Designing a nanobody against a Microvirga DUF6894 protein

The starting design was a nanobody of 118 residues with no reliably modelled position on its target, a DUF6894 domain-containing protein from Microvirga. All structures and binding effects described here were computed, not measured, and may be mistaken.

Target sequence, possibly one domain of the protein: MRCFFHLVSNHDEIIDNAGIEVQDLESAKAQAQTAIEELRAEIGTEAHDWSGWRLEIVCPLGTLLHSVQLTQSIH

Starting nanobody: QVQLVEYGGGSVQAGGYLRLSCVASGSISSFAYIGWYRQAPGKERELVASIVGRDDIDYADSVKGRFTISRDNAKNTVYLQMNSLKPEDTAVYYCAAFELVLPFTFYWGQGTQVTVSS

Backbone model:
């Protein structure tokens, strides 16, 4: 199945116009999680304020399949 | 694949100014994240300044008010204006970018040396 990964906030968006073929939605979620983890690891714990940003997985018809906040509460 | 090359490093006296440039081999308008990092000898790499999306900018506390990040999408170039330089700013400066295209990875430049002498 083809999925698109958009990085969005209330004020801005980076649109994935190419997309990627994945086996299923769980595979798409795993790739999104990997991208988020790599982004956090390289930026570090004093990272840029990602509040309000999310990674959205979208089908070719424009349906939102999944959304992940880039910020996670960590104690 | 995107290549990043830093320019503008050098030696200056404390209180001096330098402007770094990071030139990309492709369009920077699609980058989800662009950042400047630095690493001094014997220390861990640290974030200096970043842009998320088009204009969501942040700075490390140690450089706020002295350093300014900016970009020129027409030239595929990211800048770091460094004012009021201190010996503590001595490091290799790297630019980095993240693009939402497989393999979802960061691209790093080779770095440019900045040396601030008292």
């Amino acid at each position: 199945m083809r999925c698109f990964f958009h990085l969005v906030s209330n004020h801005d968006e980076i649109i994935d116009n190419a997309g990627i073929e994945v086996q299923d939605l769980e595979s798409a979620k795993a790739q999104a999680q990997t991208a988020i983890e790599e982004l956090r690891a390289e930026i570090g714990t004093e990272a840029h304020d990602w509040s309000g940003w999310r990674l959205e997985i979208v089908c070719p018809l424009g349906t939102l399949l999944h959304s992940v906040q880039l910020t996670q509460s960590i104690h | 694949q995107v290549q990043l090359v830093e320019y503008g490093g050098g030696s200056v006296q404390a209180g001096g100014y330098l402007r770094l440039s990071c030139v990309a081999s492709g369009s920077i308008s699609s980058f989800a994240y662009i950042g400047w990092y630095r690493q001094a000898p014997g220390k861990e790499r640290e974030l200096v300044a970043s842009i998320v999306g088009r204009d969501d900018i942040d700075y490390a506390d140690s450089v706020k008010g002295r350093f300014t990040i900016s970009r020129d999408n027409a030239k595929n170039t990211v800048y770091l204006q460094m004012n009021s330089l201190k010996p503590e700013d001595t490091a290799v400066y790297y630019c980095a970018a993240f693009e939402l295209v497989l393999p979802f990875t960061f691209y790093w430049g080779q770095g440019t040396q900045v040396t601030v002498s008292s």

Numbering runs sequentially along each chain, not by an antibody scheme. Target residues are identified as such, and all others belong to the nanobody. Each candidate was built on the current lead, the best design up to that point.

1. Scoring of F31→W against the target placed it about level with the starting design in predicted binding. The replacement enlarged an aromatic side chain in CDR1. Neither version settled convincingly on the target, so no contacts could be compared, and F31 stayed.

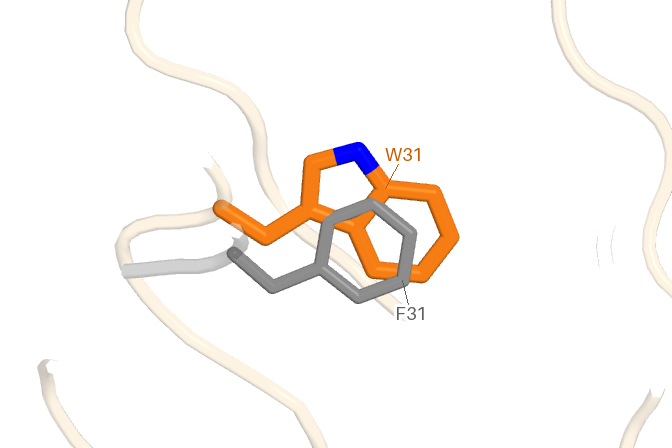
F31→W has no target residue near enough to draw; close-ups show old side chains in gray, new ones in orange and target residues in blue. Each close-up shows one of several predicted models, with close polar atoms joined by dashes; the text goes by what most predictions agree on, which may be fewer bonds.

2. The thing to know about Y33→Q is that it left the predicted interaction much as it was. A flexible amide took the place of an aromatic ring in CDR1, and the nanobody's placement remained uncertain. Y33 was retained.

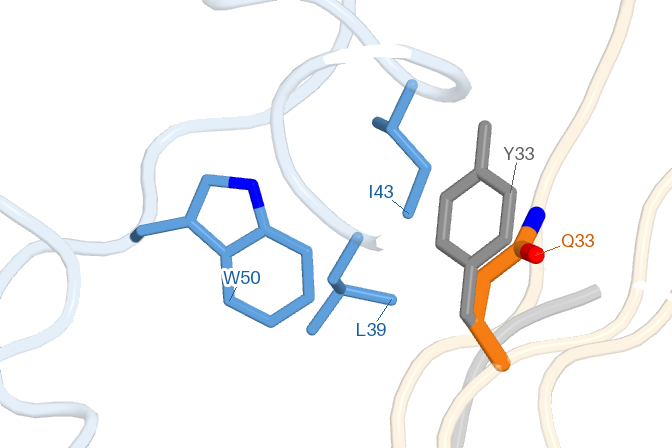
Y33→Q with target L39, I43 and W50.

3. Due to D58→E, the modelled interaction was reinforced. The nanobody now had a defined position, with E58 in CDR2 lying against target H48 and D49 and hydrogen bonding to the latter's backbone. Glutamate is one methylene longer than aspartate, and that reach may have outweighed the cost of approaching the like charge of target D49. This candidate became the current lead.

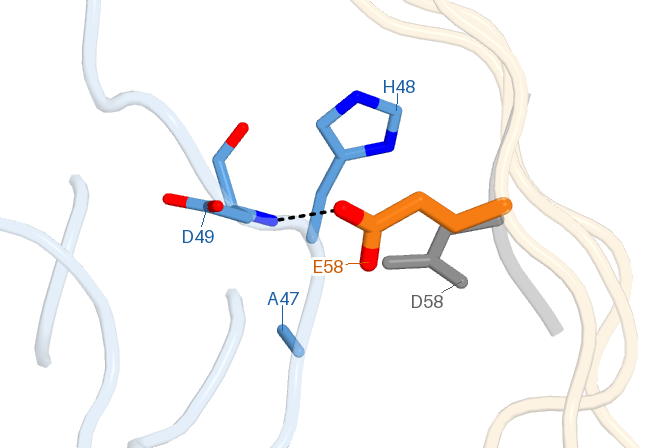
D58→E with target A47, H48 and D49.

4. S50→R/R54→F/D56→F, when placed in the current lead, shifted predicted binding sharply for the worse. These CDR2 residues had supplied hydrogen bonds: S50 to target H48, R54 to target H11 and D12, and D56 to target H48 and W53. Afterward the nanobody could not be placed reliably. Lost polar partners and added bulk were both plausible causes, and the set was discarded.

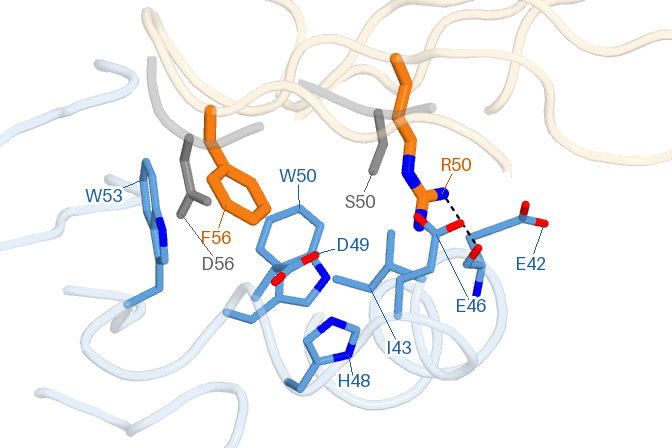
D56→F and S50→R with target residues including H48, D49, W50 and W53.

5. S30→M/Y33→M/I57→D weakened predicted binding. In CDR1, the Y33 ring had rested against target I43 and W50, while S30 only grazed target I14. In CDR2, I57 had just brushed target H48. The candidate had no dependable orientation and was dropped. Losing the ring may have mattered, but its share could not be separated from the others.

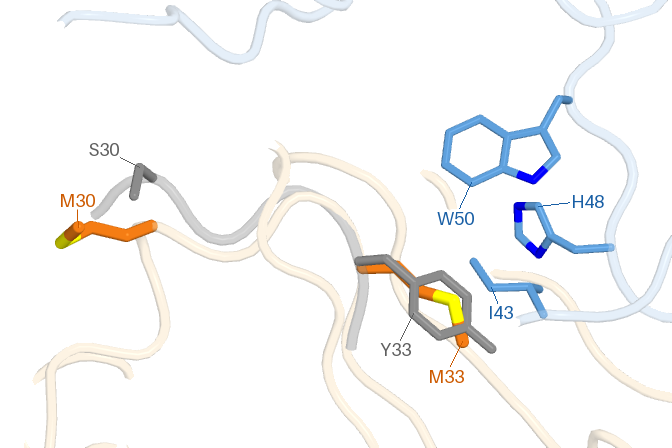
Y33→M and S30→M with target I43, H48 and W50.

6. Scoring of F106→V placed it above the current lead in predicted binding. This CDR3 phenylalanine had leaned on target L39 and E42, whereas valine met E42 and I43 in the same helical part of the target. Framework W108 also reached target I43, although S50 and D56 each gave up some contact with target H48. The smaller side chain perhaps let its surroundings fit the helix better. V106 was carried forward with E58.

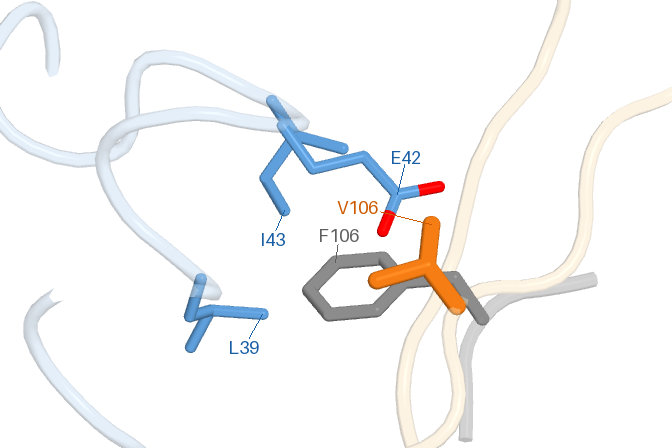
F106→V with target L39, E42 and I43.

7. The point about L102→W is that it weakened the computed interaction. Leucine in CDR3 had nestled among target F5, I20, Q31 and A35. Tryptophan kept only the packing against target I20 and a hydrogen bond to target Q31. F104 gained target F5 but left target L39, and both F98 and W108 lost target I43. The large ring seemed to displace the loop, and L102 stayed.

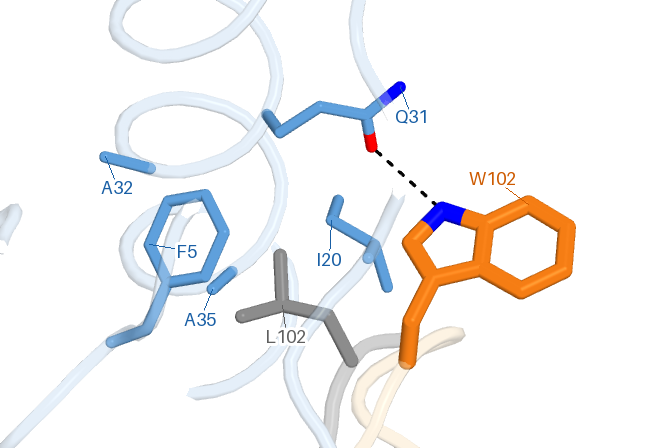
L102→W with target F5, I20, Q31, A32 and A35.

8. With V52→I, the predicted interaction was essentially undisturbed. Both side chains sat in CDR2 against target H48, W50 and W53, while elsewhere W108 lost touch with target I43. The aromatic cluster apparently had room for another carbon without rewarding it. The current lead kept valine.

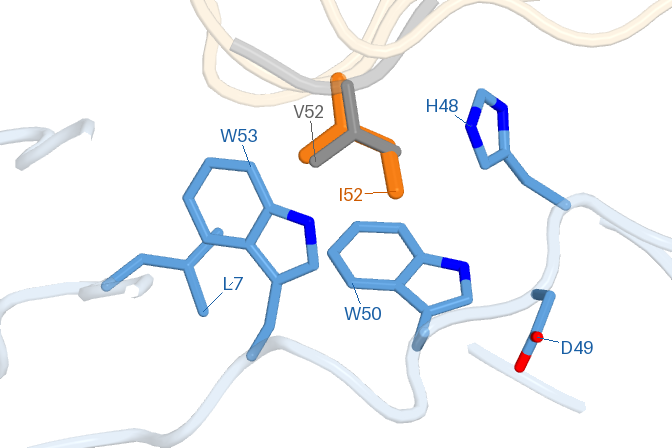
V52→I with target L7, H48, D49, W50 and W53.

9. S50→R, when placed alone in the current lead, shifted modelled binding very unfavorably. Serine had hydrogen bonded to target H48, and with arginine no trustworthy arrangement emerged. A long, charged side chain probably did not fit where a small hydroxyl had. This replacement could therefore have been enough to explain candidate 4, and it was rejected.

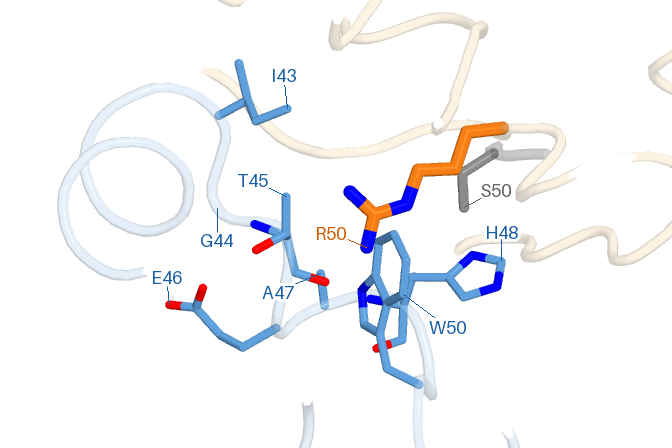
S50→R laid onto the earlier design's pose, with target residues including E46, A47, H48 and W50.

10. P103→I reduced predicted binding. Proline in CDR3 had made no lasting contact, and isoleucine reached target Q31 and A35. However, neighboring L102 lost those same residues along with target F5, which suggested that two hydrophobic side chains were competing for one patch. S50 regained packing against target H48, but the candidate was not kept.

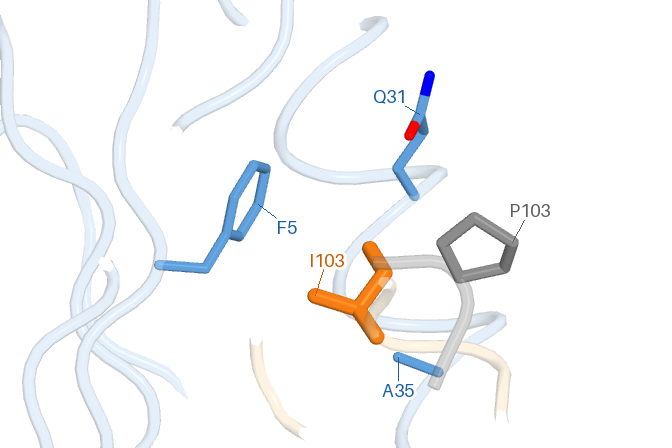
P103→I with target F5, Q31 and A35.

11. Scoring of D56→E put its predicted binding far below that of the current lead. Aspartate in CDR2 had hydrogen bonded to target H48 and W53, and glutamate held only the latter. Y33, L47 and F104 gained contacts, but F98 lost target I43 and L102 lost target Q31 and A35. The lengthening that had helped at position 58 seemed here to spoil a precise bridge, so D56 stayed.

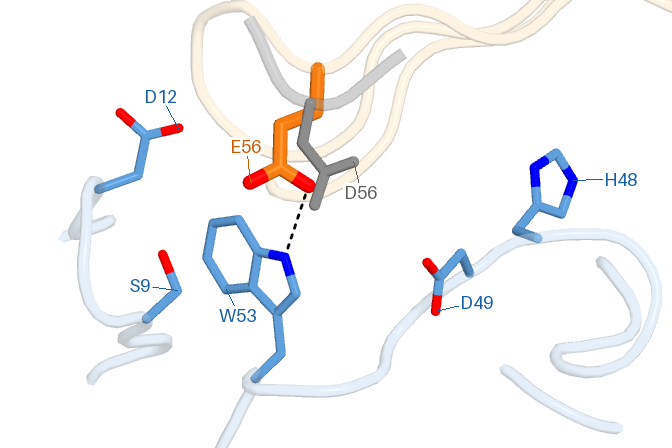
D56→E with target S9, D12, H48, D49 and W53.

12. The thing to know about V52→I/L102→K/P103→I is that it greatly strengthened the predicted interaction. I103 took over the patch that L102 had occupied, target F5, I20, Q31 and A35, while K102 merely skimmed target I20. I52 kept valine's partners. Elsewhere in CDR3, F98 gained target L7, L100 gained target D16 and F104 gained target I36. In CDR2, D55 no longer sat near the like charge of target D12. Alone, I52 had been neutral and I103 harmful, so lysine, which favors solvent, may have vacated the patch for its neighbor. Lysine was never tried singly, and the credit belonged to the combination, which became the current lead.

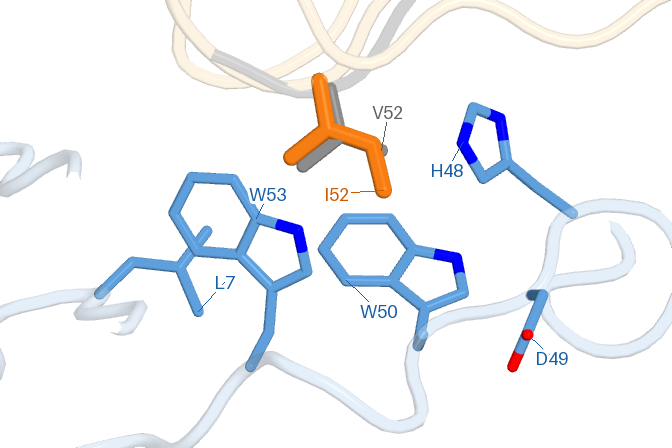
V52→I, one of this candidate's replacements, with target L7, H48, D49, W50 and W53.

13. Due to I52→V/E58→D/V106→F, the modelled interaction was severely undermined. Each replacement restored a starting residue. V52 kept the same partners, but D58 no longer reached target D49 or its backbone. F106 added target L39, while F98 lost target L7 and I43 and F104 lost target I36. This agreed with candidates 3 and 6, without showing how the loss was divided. The current lead stood.

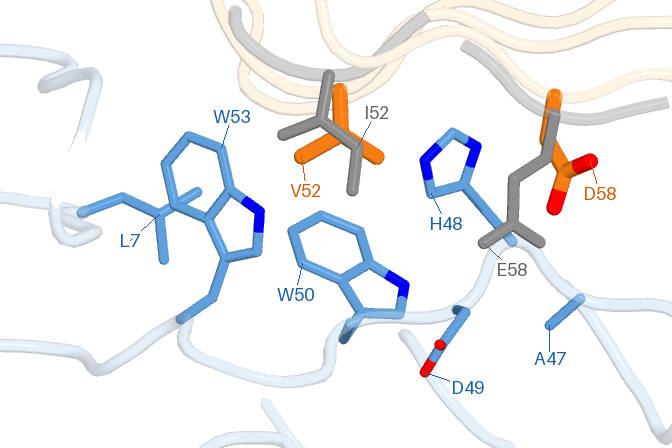
I52→V and E58→D with target residues including H48, D49, W50 and W53.

14. S50→D/I52→T/G53→A, when introduced into the current lead, made predicted binding much poorer. S50 had hydrogen bonded to target H48, I52 had lain against the target's aromatic cluster, and G53 had lightly touched target D12, I14 and W53. No reliable complex remained to inspect. A new charge and reduced hydrophobic surface may both have suited this part of CDR2 badly, and none of the replacements was kept.

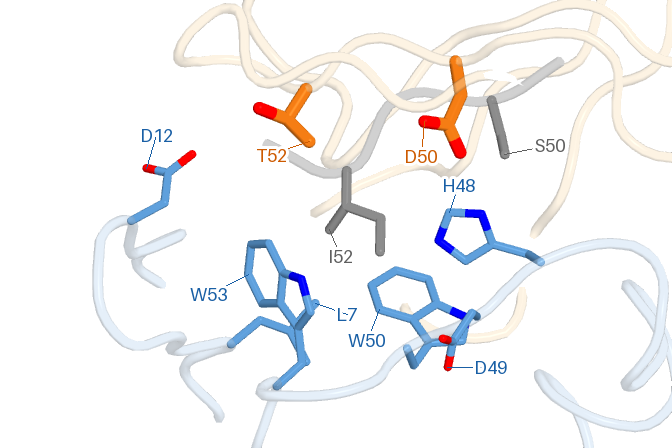
I52→T and S50→D with target residues including H48, D49, W50 and W53.

15. S50→Q/F98→L/F104→I weakened computed binding. In CDR3, F98 had covered target L7, L39, I43 and W50, and F104 had covered target A35, I36, L39 and L55. Their smaller successors each held only target L39, suggesting that this broad hydrophobic surface suited rings. The hydrogen bonds from positions 50 and 56 to target H48 also disappeared, so the cause may have been shared with CDR2. The set was dropped.

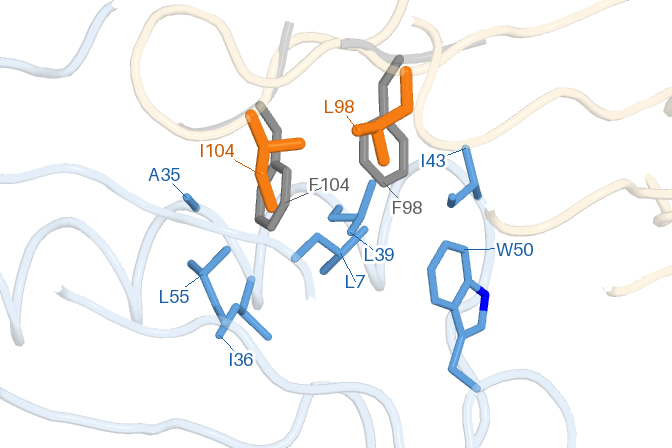
F104→I and F98→L with target L7, A35, I36, L39, I43, W50 and L55.

16. Scoring of I51→Y placed it far below the current lead in predicted binding. Isoleucine had made only glancing contact with target H48, yet tyrosine left the nanobody's position unresolved. The contacts did not explain so large a loss; possibly I51 supported the shape of CDR2 from within. It was retained.

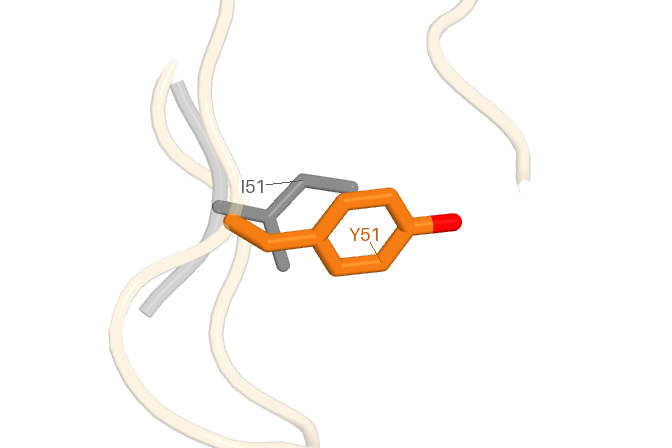
I51→Y, with no target residue close enough to be drawn.

17. What mattered about L100→E was that it greatly weakened the predicted interaction. Leucine in CDR3 had fitted against target H6, L7, I14 and D16. Glutamate gave up that packing and brought a negative charge close to target D16, so repulsion probably compounded the loss of hydrophobic contact. F98 also lost target L7 and I43, and I103 lost target F5. L100 stayed.

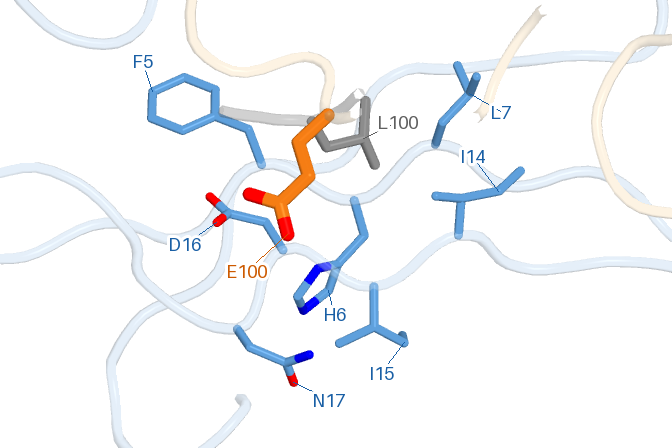
L100→E with target residues including H6, L7, I14 and D16.

18. Due to E58→K/F104→I/V106→F, the computed interaction was badly undermined. Lysine might have been expected to pair with target D49, but it touched only target H48 and forfeited glutamate's hydrogen bond. I104 kept only target A35, F106 met the same residues as valine, and D56 lost its bond to target H48. No single cause was isolated, but removing a like-charge pair had not offset the losses. The current lead was unchanged.

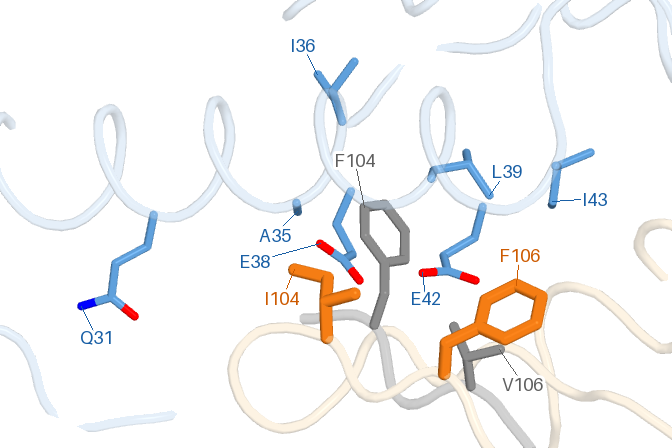
F104→I and V106→F with target residues including A35, I36, L39, E42 and I43.

19. G53→K, when placed in the current lead, left predicted binding about where it was. Where glycine in CDR2 had hardly met the surface, lysine lay along target D12 and I14, forming a salt bridge with target D12 and a hydrogen bond to the backbone of target E13. Meanwhile R54 lost its backbone hydrogen bond to target D12, and D56 its bond to target W53. Gains and losses apparently cancelled, and G53 stayed.

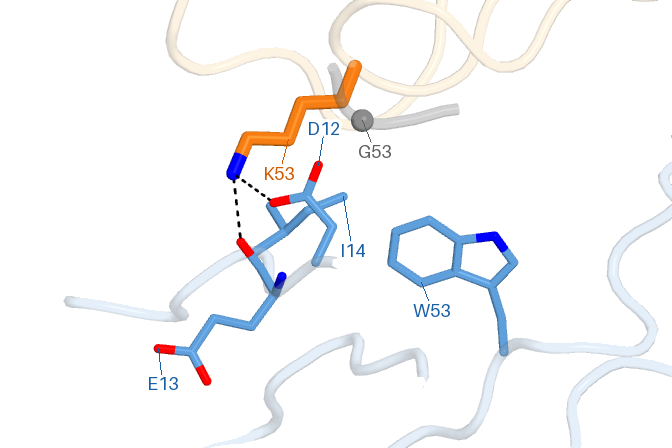
G53→K with target D12, E13, I14 and W53.

The best design overall was candidate 12, carrying V52→I/D58→E/L102→K/P103→I/F106→V. It was predicted to bind far better than the starting design, and its interface was modelled with confidence.

Final nanobody: QVQLVEYGGGSVQAGGYLRLSCVASGSISSFAYIGWYRQAPGKERELVASIIGRDDIEYADSVKGRFTISRDNAKNTVYLQMNSLKPEDTAVYYCAAFELVKIFTVYWGQGTQVTVSS

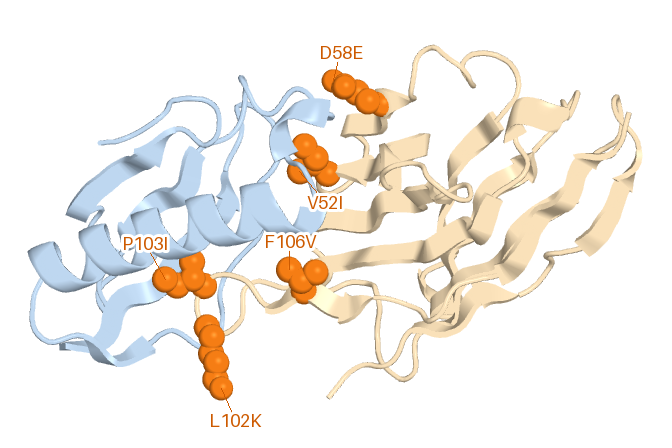
The final complex, with the target pale blue, the nanobody pale orange and side chains that differ from the start as orange spheres.

For this target, the predictions favored a hydrophobic CDR3 spread across the helical and strand surfaces. That meant aromatic rings at 98 and 104 around target L39, leucine at 100 beside target L7 and I14, and compact valine at 106 against target E42 and I43. The patch formed by target F5, I20, Q31 and A35 seemed to want a single aliphatic occupant, best supplied by I103 with lysine beside it. Y33 and framework Y37 added contact with target I43, and W108 with target E42.

In CDR2, the predictions favored polar side chains of the appropriate length around target H48: small serine at 50, short aspartate at 56 bridging to target W53, and longer glutamate at 58 reaching the backbone of target D49. Valine or isoleucine at 52 suited the target's aromatic cluster.

The predictions argued against bulky replacements at 50 and 51, lengthening D56, an acid at 100 near target D16, and tryptophan at 102 or leucine there alongside I103. They also gave little reason to add a contact, even a salt bridge, at the expense of existing ones.